# A helical minibinder against a metallo-beta-lactamase domain protein

The starting design is a 91-residue minibinder that rests its third and fourth helices against a metallo-beta-lactamase domain-containing protein from Pseudomonadota. The structures and binding effects described here, however plausible, are computed and have not been measured.

Target sequence: MFRNRIPFVGQADSGRWIQALDVLLKFDATTIVPGHGPLSGEARKDMQQTRDYLVYLRATMGEAARNLEPFEEAYQAADWSRFEKLPLFRVANRMNAYNTYLLMEHESK

Starting binder sequence: HSLHEKLARVLEENPRAVEALLSLLARQMREAEEVVRRDGSEEALIRALDRHADEFEDALEKSGLSPSQRSTMQMAFSRSAENFYAYYFNQ

Structure prediction before any mutation:
Amino acid sequence: MFRNRIPFVGQADSGRWIQALDVLLKFDATTIVPGHGPLSGEARKDMQQTRDYLVYLRATMGEAARNLEPFEEAYQAADWSRFEKLPLFRVANRMNAYNTYLLMEHESK
Amino acid sequence: HSLHEKLARVLEENPRAVEALLSLLARQMREAEEVVRRDGSEEALIRALDRHADEFEDALEKSGLSPSQRSTMQMAFSRSAENFYAYYFNQ
């Protein structure tokens, strides 16, 4: 199903999450008959959107964490225009970004 | 610092604002429970949580809290919404 909304990332390891999504999307892409792989067209869209969102969180918050930029400044400076109209953005995005900032901070050690 | 430690600090710094915001949050979660009880659809809950997020943000802007304090309170809202959502729809 294409849920078309911001997921709750919580304390998840987004790096491992992206890796799992890449594996699933790659298996689907090897299907000879388009649209008849193990994923529905909507499920594939959902996984791709989720992956793009997690990658963006890691790119923006990771750069900020490595540069020792305070979270609040990094959050306000980031461009959320691609995601900000999705359901649950205002509910979940700041905490998703903060958890990603902390995760990336830990990874840089 | 954990969200709990951050929240405790904001409560020490401005107990009236925090108490008002947590009271609003408690009412919002009761309303969300009513939405789930009446409708039961995931989409109805998502729409309710979005309305609550807008309402909570408006309350934050009127609270007198600093930007950092408001960010902490917004994340407290987000944690509650996530826990609520997971209780009913995380299968």

Binder helix 3 follows a target loop. Its Ile46 and Leu49 lie against the target's Leu88, its Asp50 hydrogen-bonds to that leucine's backbone, and its Ala53 meets the target's Arg90 and Val91. The binder's Asp54 and Glu57 form salt bridges with the same arginine, while its Glu42 pairs with the target's Arg5.

Helix 4 sets Ser71, Gln74, Met75, Phe77, Ser78 and Arg79 along the target's stretch from Arg90 to Tyr98, where the loop runs into a helix. Farther along, the binder's Glu82 and Tyr85 meet the target's Phe8. From helix 1, Lys6 reaches the target's Tyr98.

## Polar contacts on helices 3 and 4

The first candidate combines S71I and F77T, and it ranks far worse than its parent, the best design so far. In the parent, Ser71 hydrogen-bonds to the target's Glu72 and Arg94, and Phe77 covers the target's Val91. An isoleucine side chain cannot make those bonds, and threonine offers less nonpolar surface than phenylalanine. Either loss could matter, but the candidate has no reliable modelled position to inspect.

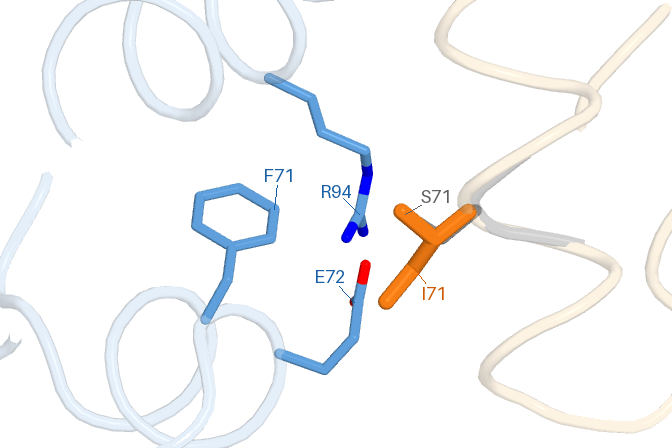
S71I overlaid on the parent's pose, with the old side chain gray, the new one orange, and target residues Phe71, Glu72 and Arg94 blue. Each close-up shows one of several predicted models, with close polar atoms joined by dashes; the text goes by what most predictions agree on, which may be fewer bonds.

D50E with D54N is predicted to bind worse. The binder's Glu50 keeps the backbone bond to the target's Leu88 and touches the neighboring Pro87, but binder Leu49 loses its contact with that leucine. At binder position 54, the salt bridge to the target's Arg90 becomes a hydrogen bond from a neutral amide. Both looser packing and weaker charge pairing are plausible costs.

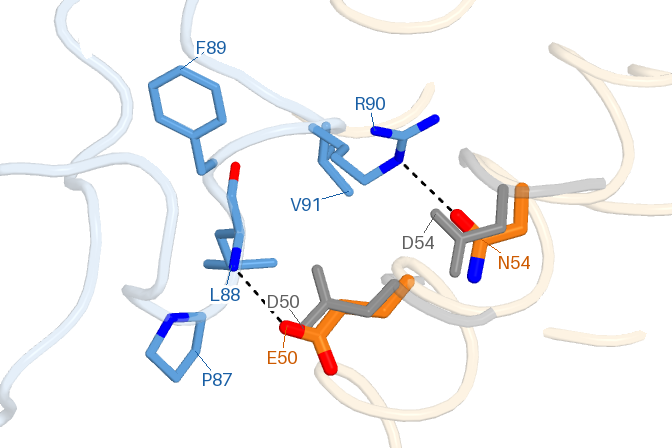
D50E and D54N beside the target loop from Pro87 to Val91.

S71E alone is expected to reduce affinity greatly, and the complex can no longer be modelled with confidence. The binder's serine bonds to both an acid and a base, the target's Glu72 and Arg94. Glutamate might suit the arginine, but it is longer and probably repels the acid.

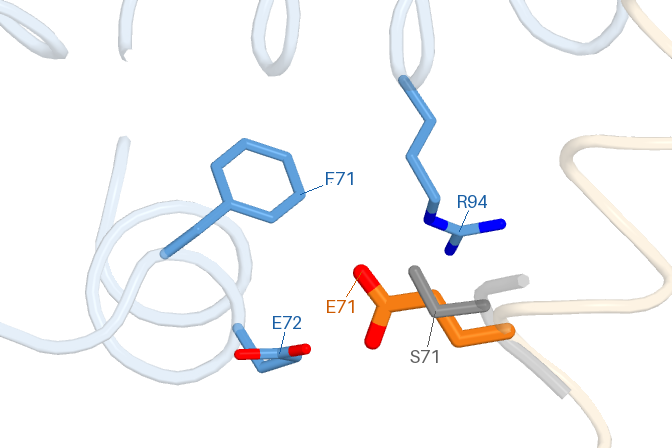
S71E with the target's Phe71, Glu72 and Arg94.

For K6E, D50E and E82K together, the predicted effect is strongly negative. In the parent these positions meet the target's Tyr98, Leu88 and Phe8, respectively. The candidate reverses two charges and lengthens an acid, and with no dependable docking geometry their effects cannot be separated.

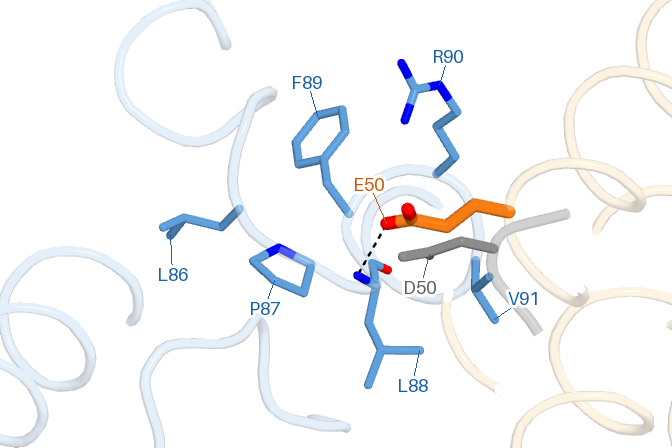
D50E next to target residues Leu86 through Val91.

E82V by itself ranks far worse. The binder's Glu82 lies against the target's Phe8, so a nonpolar replacement might seem suitable, yet no convincing complex emerges. Valine is short, branches close to the backbone and favors helices less than glutamate does, so it may lack the reach or unsettle helix 4.

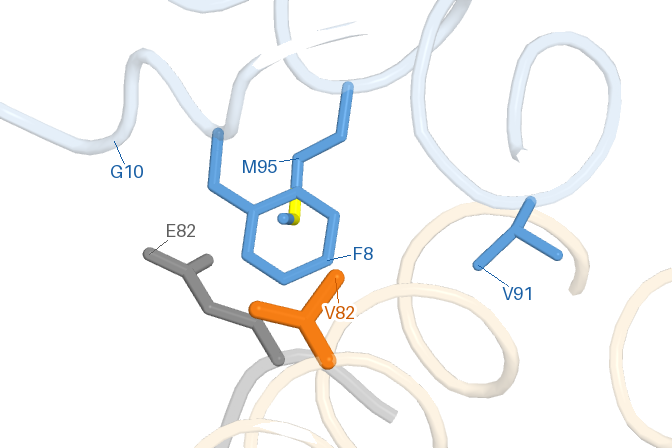
E82V near the target's Phe8, Gly10, Val91 and Met95.

## Around the target's Leu88 and Arg90

The combination of L7I, R30T and D54E is expected to enhance affinity, and it becomes the parent. Binder positions 7 and 30 make no lasting target contact before or after. The binder's Glu54 retains the packing and salt bridge with the target's Arg90, and its Asp50 now also rests on the target's Pro87. A longer acid may meet the arginine more comfortably, though the other substitutions could equally act through the binder's fold.

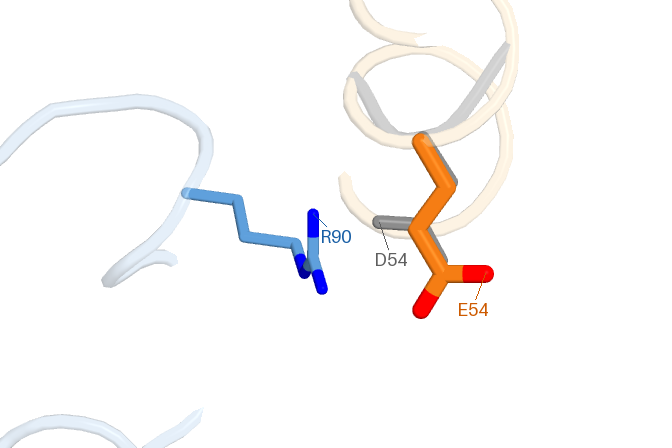
D54E beside the target's Arg90.

D50K is expected to hurt badly and leaves the binder's placement uncertain. The parent's Asp50 can accept a hydrogen bond from the backbone of the target's Leu88. Lysine cannot fill that role, and it would bring a positive charge near the target's Arg90.

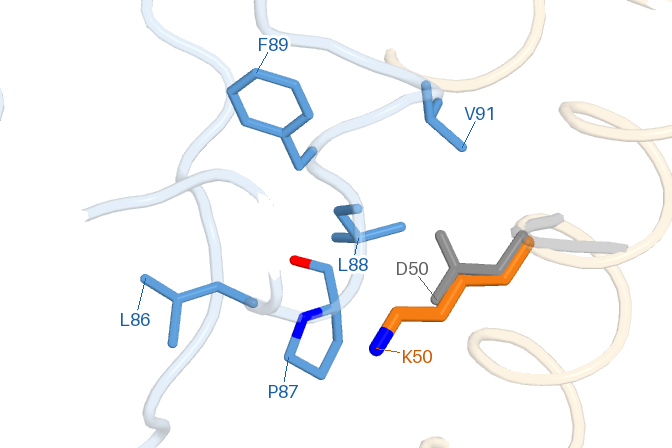
D50K superimposed on the parent's pose, with target residues Pro87, Leu88, Phe89 and Val91.

A candidate carrying I46Q, Q74R and S78K is predicted to bind far worse, with no trustworthy arrangement on the target. The parent's Ile46 touches the target's Arg5 and Leu88, while its Gln74 and Ser78 bond to the target backbone at Arg90 and Val91. Long cations may fit poorly in this close, arginine-rich region, and glutamine gives up isoleucine's nonpolar character.

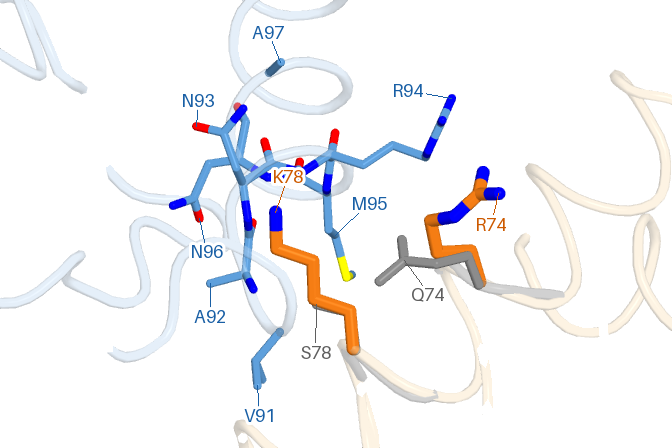
S78K and Q74R overlaid on the parent's pose, along target residues Val91 through Ala97.

E57S ranks worse. The binder's Glu57 forms a salt bridge with the target's Arg90, which serine only grazes. The position appears to need glutamate's reach, its charge or both.

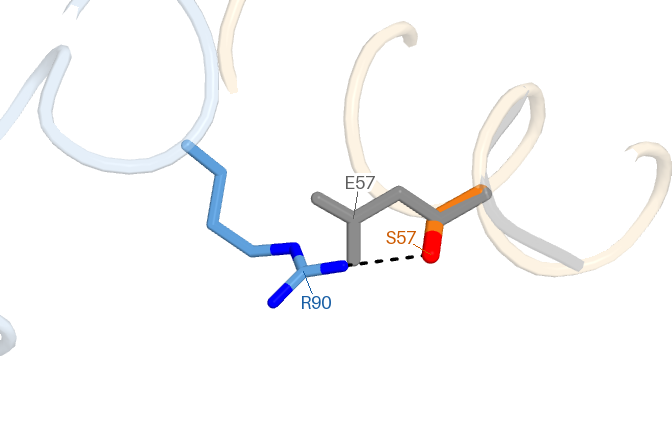
E57S with the target's Arg90.

D50E, now on its own, has a strongly negative predicted effect. Glutamate preserves the contacts with the target's Pro87 and Leu88, and the binder's Leu3 and Gln91 gain contacts with the target's Met95 and Phe8. However, binder Leu49 comes away from target Leu88, as it does when D50E accompanies D54N. The extra methylene probably props helix 3 off the loop, so a conservative substitution can keep its own bond while spoiling a neighbor's fit.

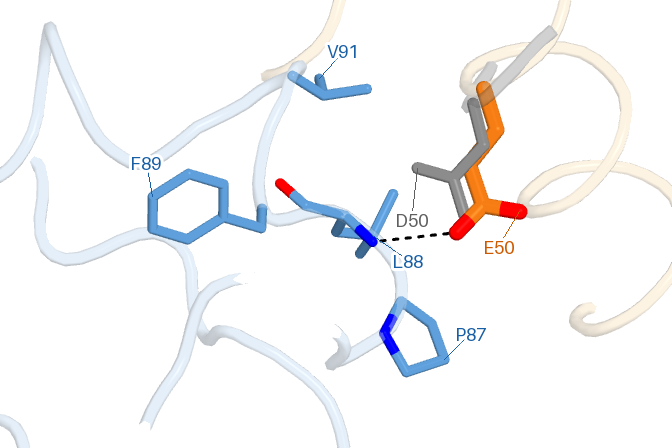
D50E against the target's Pro87, Leu88, Phe89 and Val91.

Pairing L49A with E57R is expected to reduce affinity sharply, and the model settles on no clear complex. Alanine removes most of the side chain that meets the target's Leu88, while arginine puts a like charge where an acid paired with the target's Arg90. Either could account for the result.

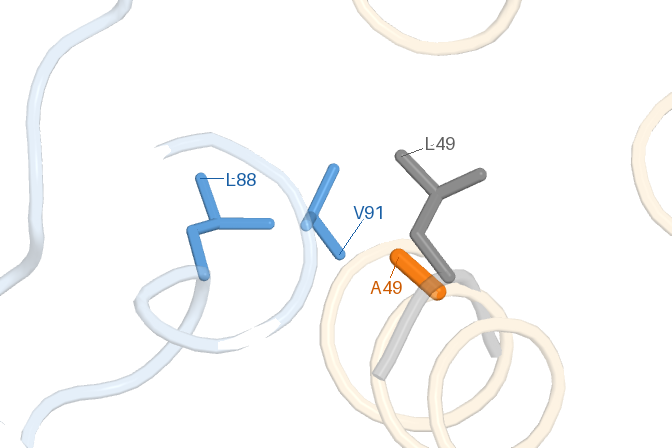
L49A laid onto the parent's pose, near the target's Leu88 and Val91.

## Helix 4 and the supporting scaffold

Q74F, M75N and E82A together rank far worse and yield no reliable interface. Phenylalanine cannot reproduce the hydrogen bond from binder Gln74 to the target backbone. Asparagine is a short, polar substitute for a methionine spanning the target's Arg94, Met95 and Tyr98, and alanine has little reach toward the target's Phe8. All may contribute.

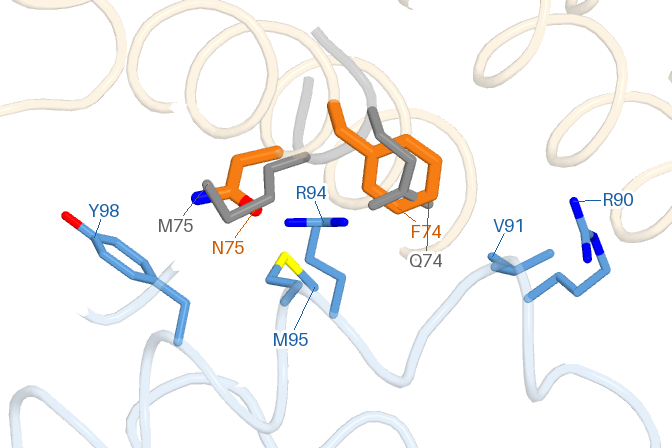
Q74F and M75N among the target's Arg90, Val91, Arg94, Met95 and Tyr98.

With S71E, Q74V and S78L, the candidate is predicted to bind far worse, and its position is unresolved. S71E is already unfavorable alone, so this says little about the other two, although both remove side chains that hydrogen-bond to the target backbone.

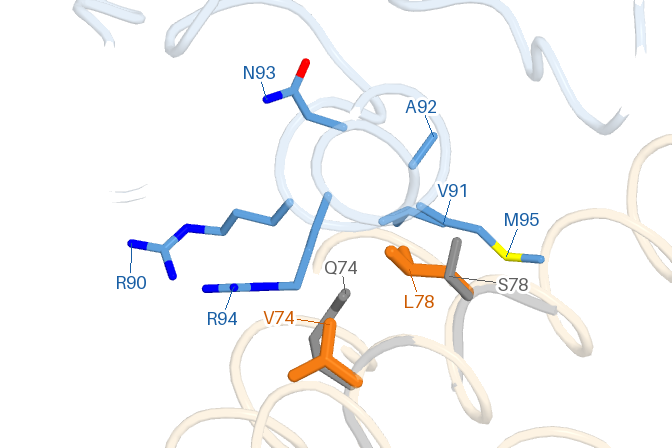
S78L and Q74V superimposed on the parent's pose, beside target residues Arg90 through Met95.

P67R with Y85F is expected to help, and both substitutions carry forward. The binder's Phe85 stays against the target's Phe8 but gives up tyrosine's hydrogen bond to the target's Arg5. Binder Arg67 just brushes target Gln76, where proline made no steady contact. These contacts do not clearly explain the gain. Replacing proline might also alter the beginning of helix 4.

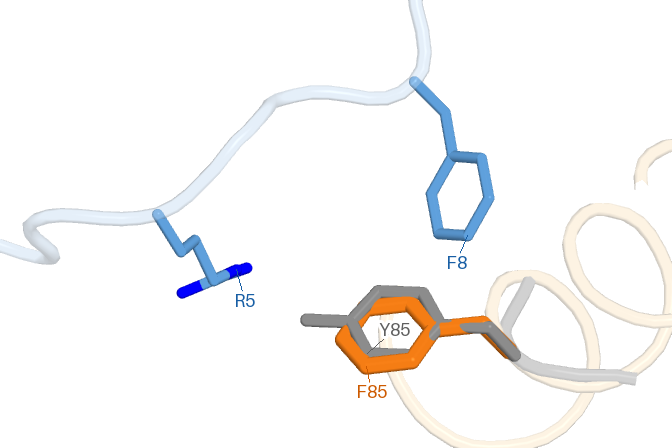
Y85F with the target's Arg5 and Phe8.

L11R ranks better and gives the next parent. Neither side chain at this helix 1 position holds a contact with the target, and the binder's Glu54 loses its salt bridge to the target's Arg90. The interface offers no explanation, so an effect on the binder's own structure is only a possibility.

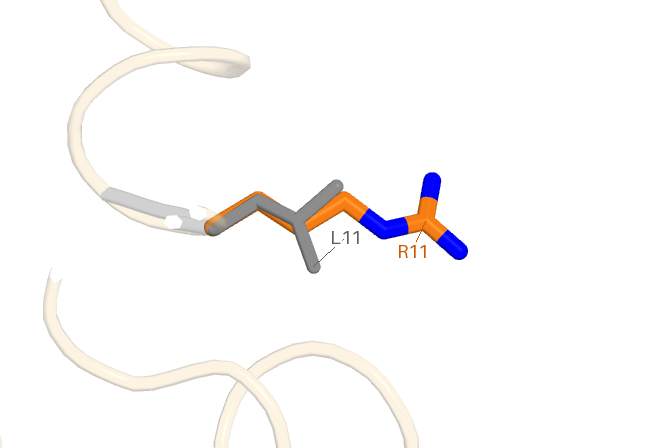
L11R, with no target residue near enough to draw.

## Near the target's Arg5, Phe8 and Met95

The predicted effect of E42R, D50A and E57I is negative, and the binder docks differently. Its Arg42 now faces the like charge of the target's Arg5, and its Ala50 touches the target's Arg90 in place of bonding to the loop backbone. Binder Ile57 lies among the target's Phe71, Arg94, Met95 and Tyr98, with the old salt bridge gone. The new packing apparently does not repay the lost polar interactions.

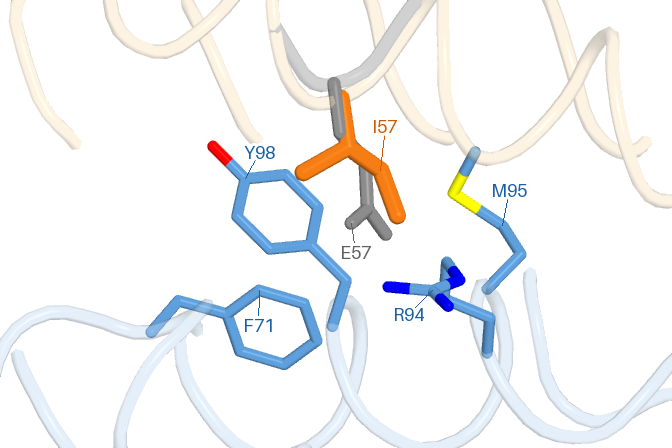
E57I with the target's Phe71, Arg94, Met95 and Tyr98, the parent overlaid on the candidate's pose.

R67I, R79Y and F85Y together are expected to reduce affinity greatly. In this parent, Arg67 hydrogen-bonds to the target's Gln76, whereas isoleucine merely skims the target's Glu72. Binder Lys6 also loses touch with target Tyr98. These losses may outweigh the closer contact of binder Tyr79 with target Met95 and the restored bond from binder Tyr85 to target Arg5, but no single substitution can be blamed.

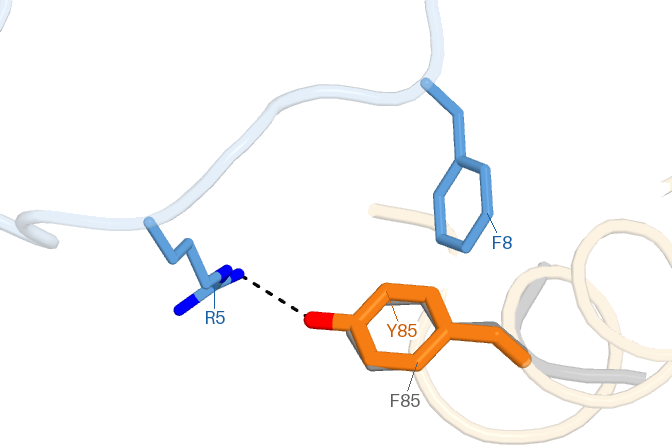
F85Y beside the target's Arg5 and Phe8.

A candidate with S71H, M75L and F85Y ranks about the same, so the parent stays. The binder's His71 keeps a hydrogen bond to the target's Arg94 and exchanges the one to target Glu72 for packing against target Phe71 and Tyr98. Binder Leu75 holds the target's Met95 and Tyr98 but releases its Arg94, and binder Tyr85 bonds to target Arg5. At the target's Arg90, the binder regains the Glu54 salt bridge and loses the Gln74 hydrogen bond. Gains and losses seem to balance, and position 71 can evidently accommodate a larger side chain in this setting.

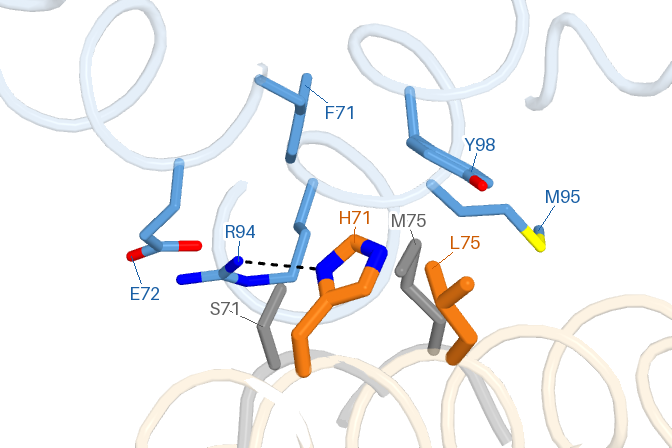
S71H and M75L with the target's Phe71, Glu72, Arg94, Met95 and Tyr98.

I46F with A81V is predicted to bind worse. The binder's Phe46 adds the target's Phe2 and Pro87 to isoleucine's contacts, and its Val81 presses on the target's Phe8 and Val91, which alanine hardly reaches. Binder Phe85 also gains contact with target Leu88. Yet the salt bridge from binder Glu42 to target Arg5 disappears, suggesting that the added bulk disturbs a useful charge pair.

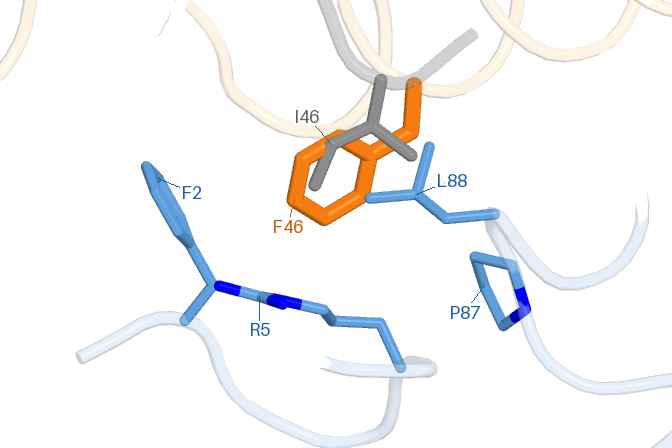
I46F among the target's Phe2, Arg5, Pro87 and Leu88.

## The interface as a whole

The best design carries L7I, L11R, R30T, D54E, P67R and Y85F. It ranks far better than the start, and its interface is modelled with confidence.

Final binder sequence: HSLHEKIARVREENPRAVEALLSLLARQMTEAEEVVRRDGSEEALIRALDRHAEEFEDALEKSGLSRSQRSTMQMAFSRSAENFFAYYFNQ

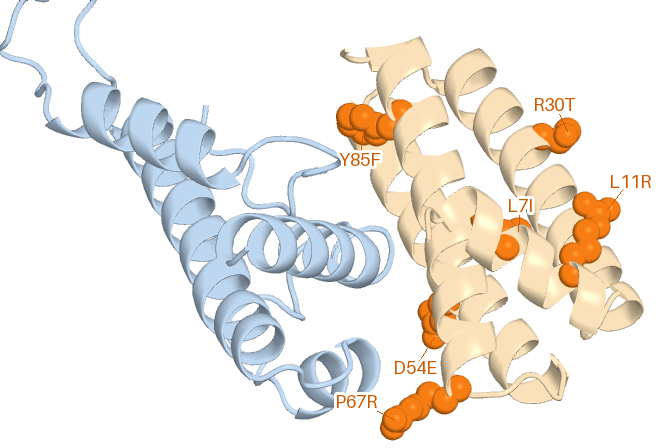
The final complex, with the target pale blue, the binder pale orange, and side chains that differ from the start as orange spheres.

On helix 3, the predictions favor a close fit to the target loop and acids facing its arginines. The clearest preferences are a short aspartate at binder position 50, bonded to the backbone of target Leu88, and glutamate at 57, paired with target Arg90. Combined substitutions give less direct support to glutamate at binder positions 42 and 54 and to aliphatic side chains at 46 and 49.

On helix 4, the favored pattern is an uncharged hydrogen-bonding residue at 71, Gln74 and Ser78 bonded to the target backbone, and nonpolar side chains at 75 and 77. Beside the target's Phe8, glutamate is preferred to valine at binder position 82, and position 85 keeps an aromatic ring whose hydroxyl appears dispensable.

The predictions argue against lengthening the binder's Asp50, placing an acid at 71, turning positive charges toward the target's arginines, or trading polar bonds for bulk. The substitutions carried forward are conservative or lie outside the main contact surface, leaving its central chemistry intact.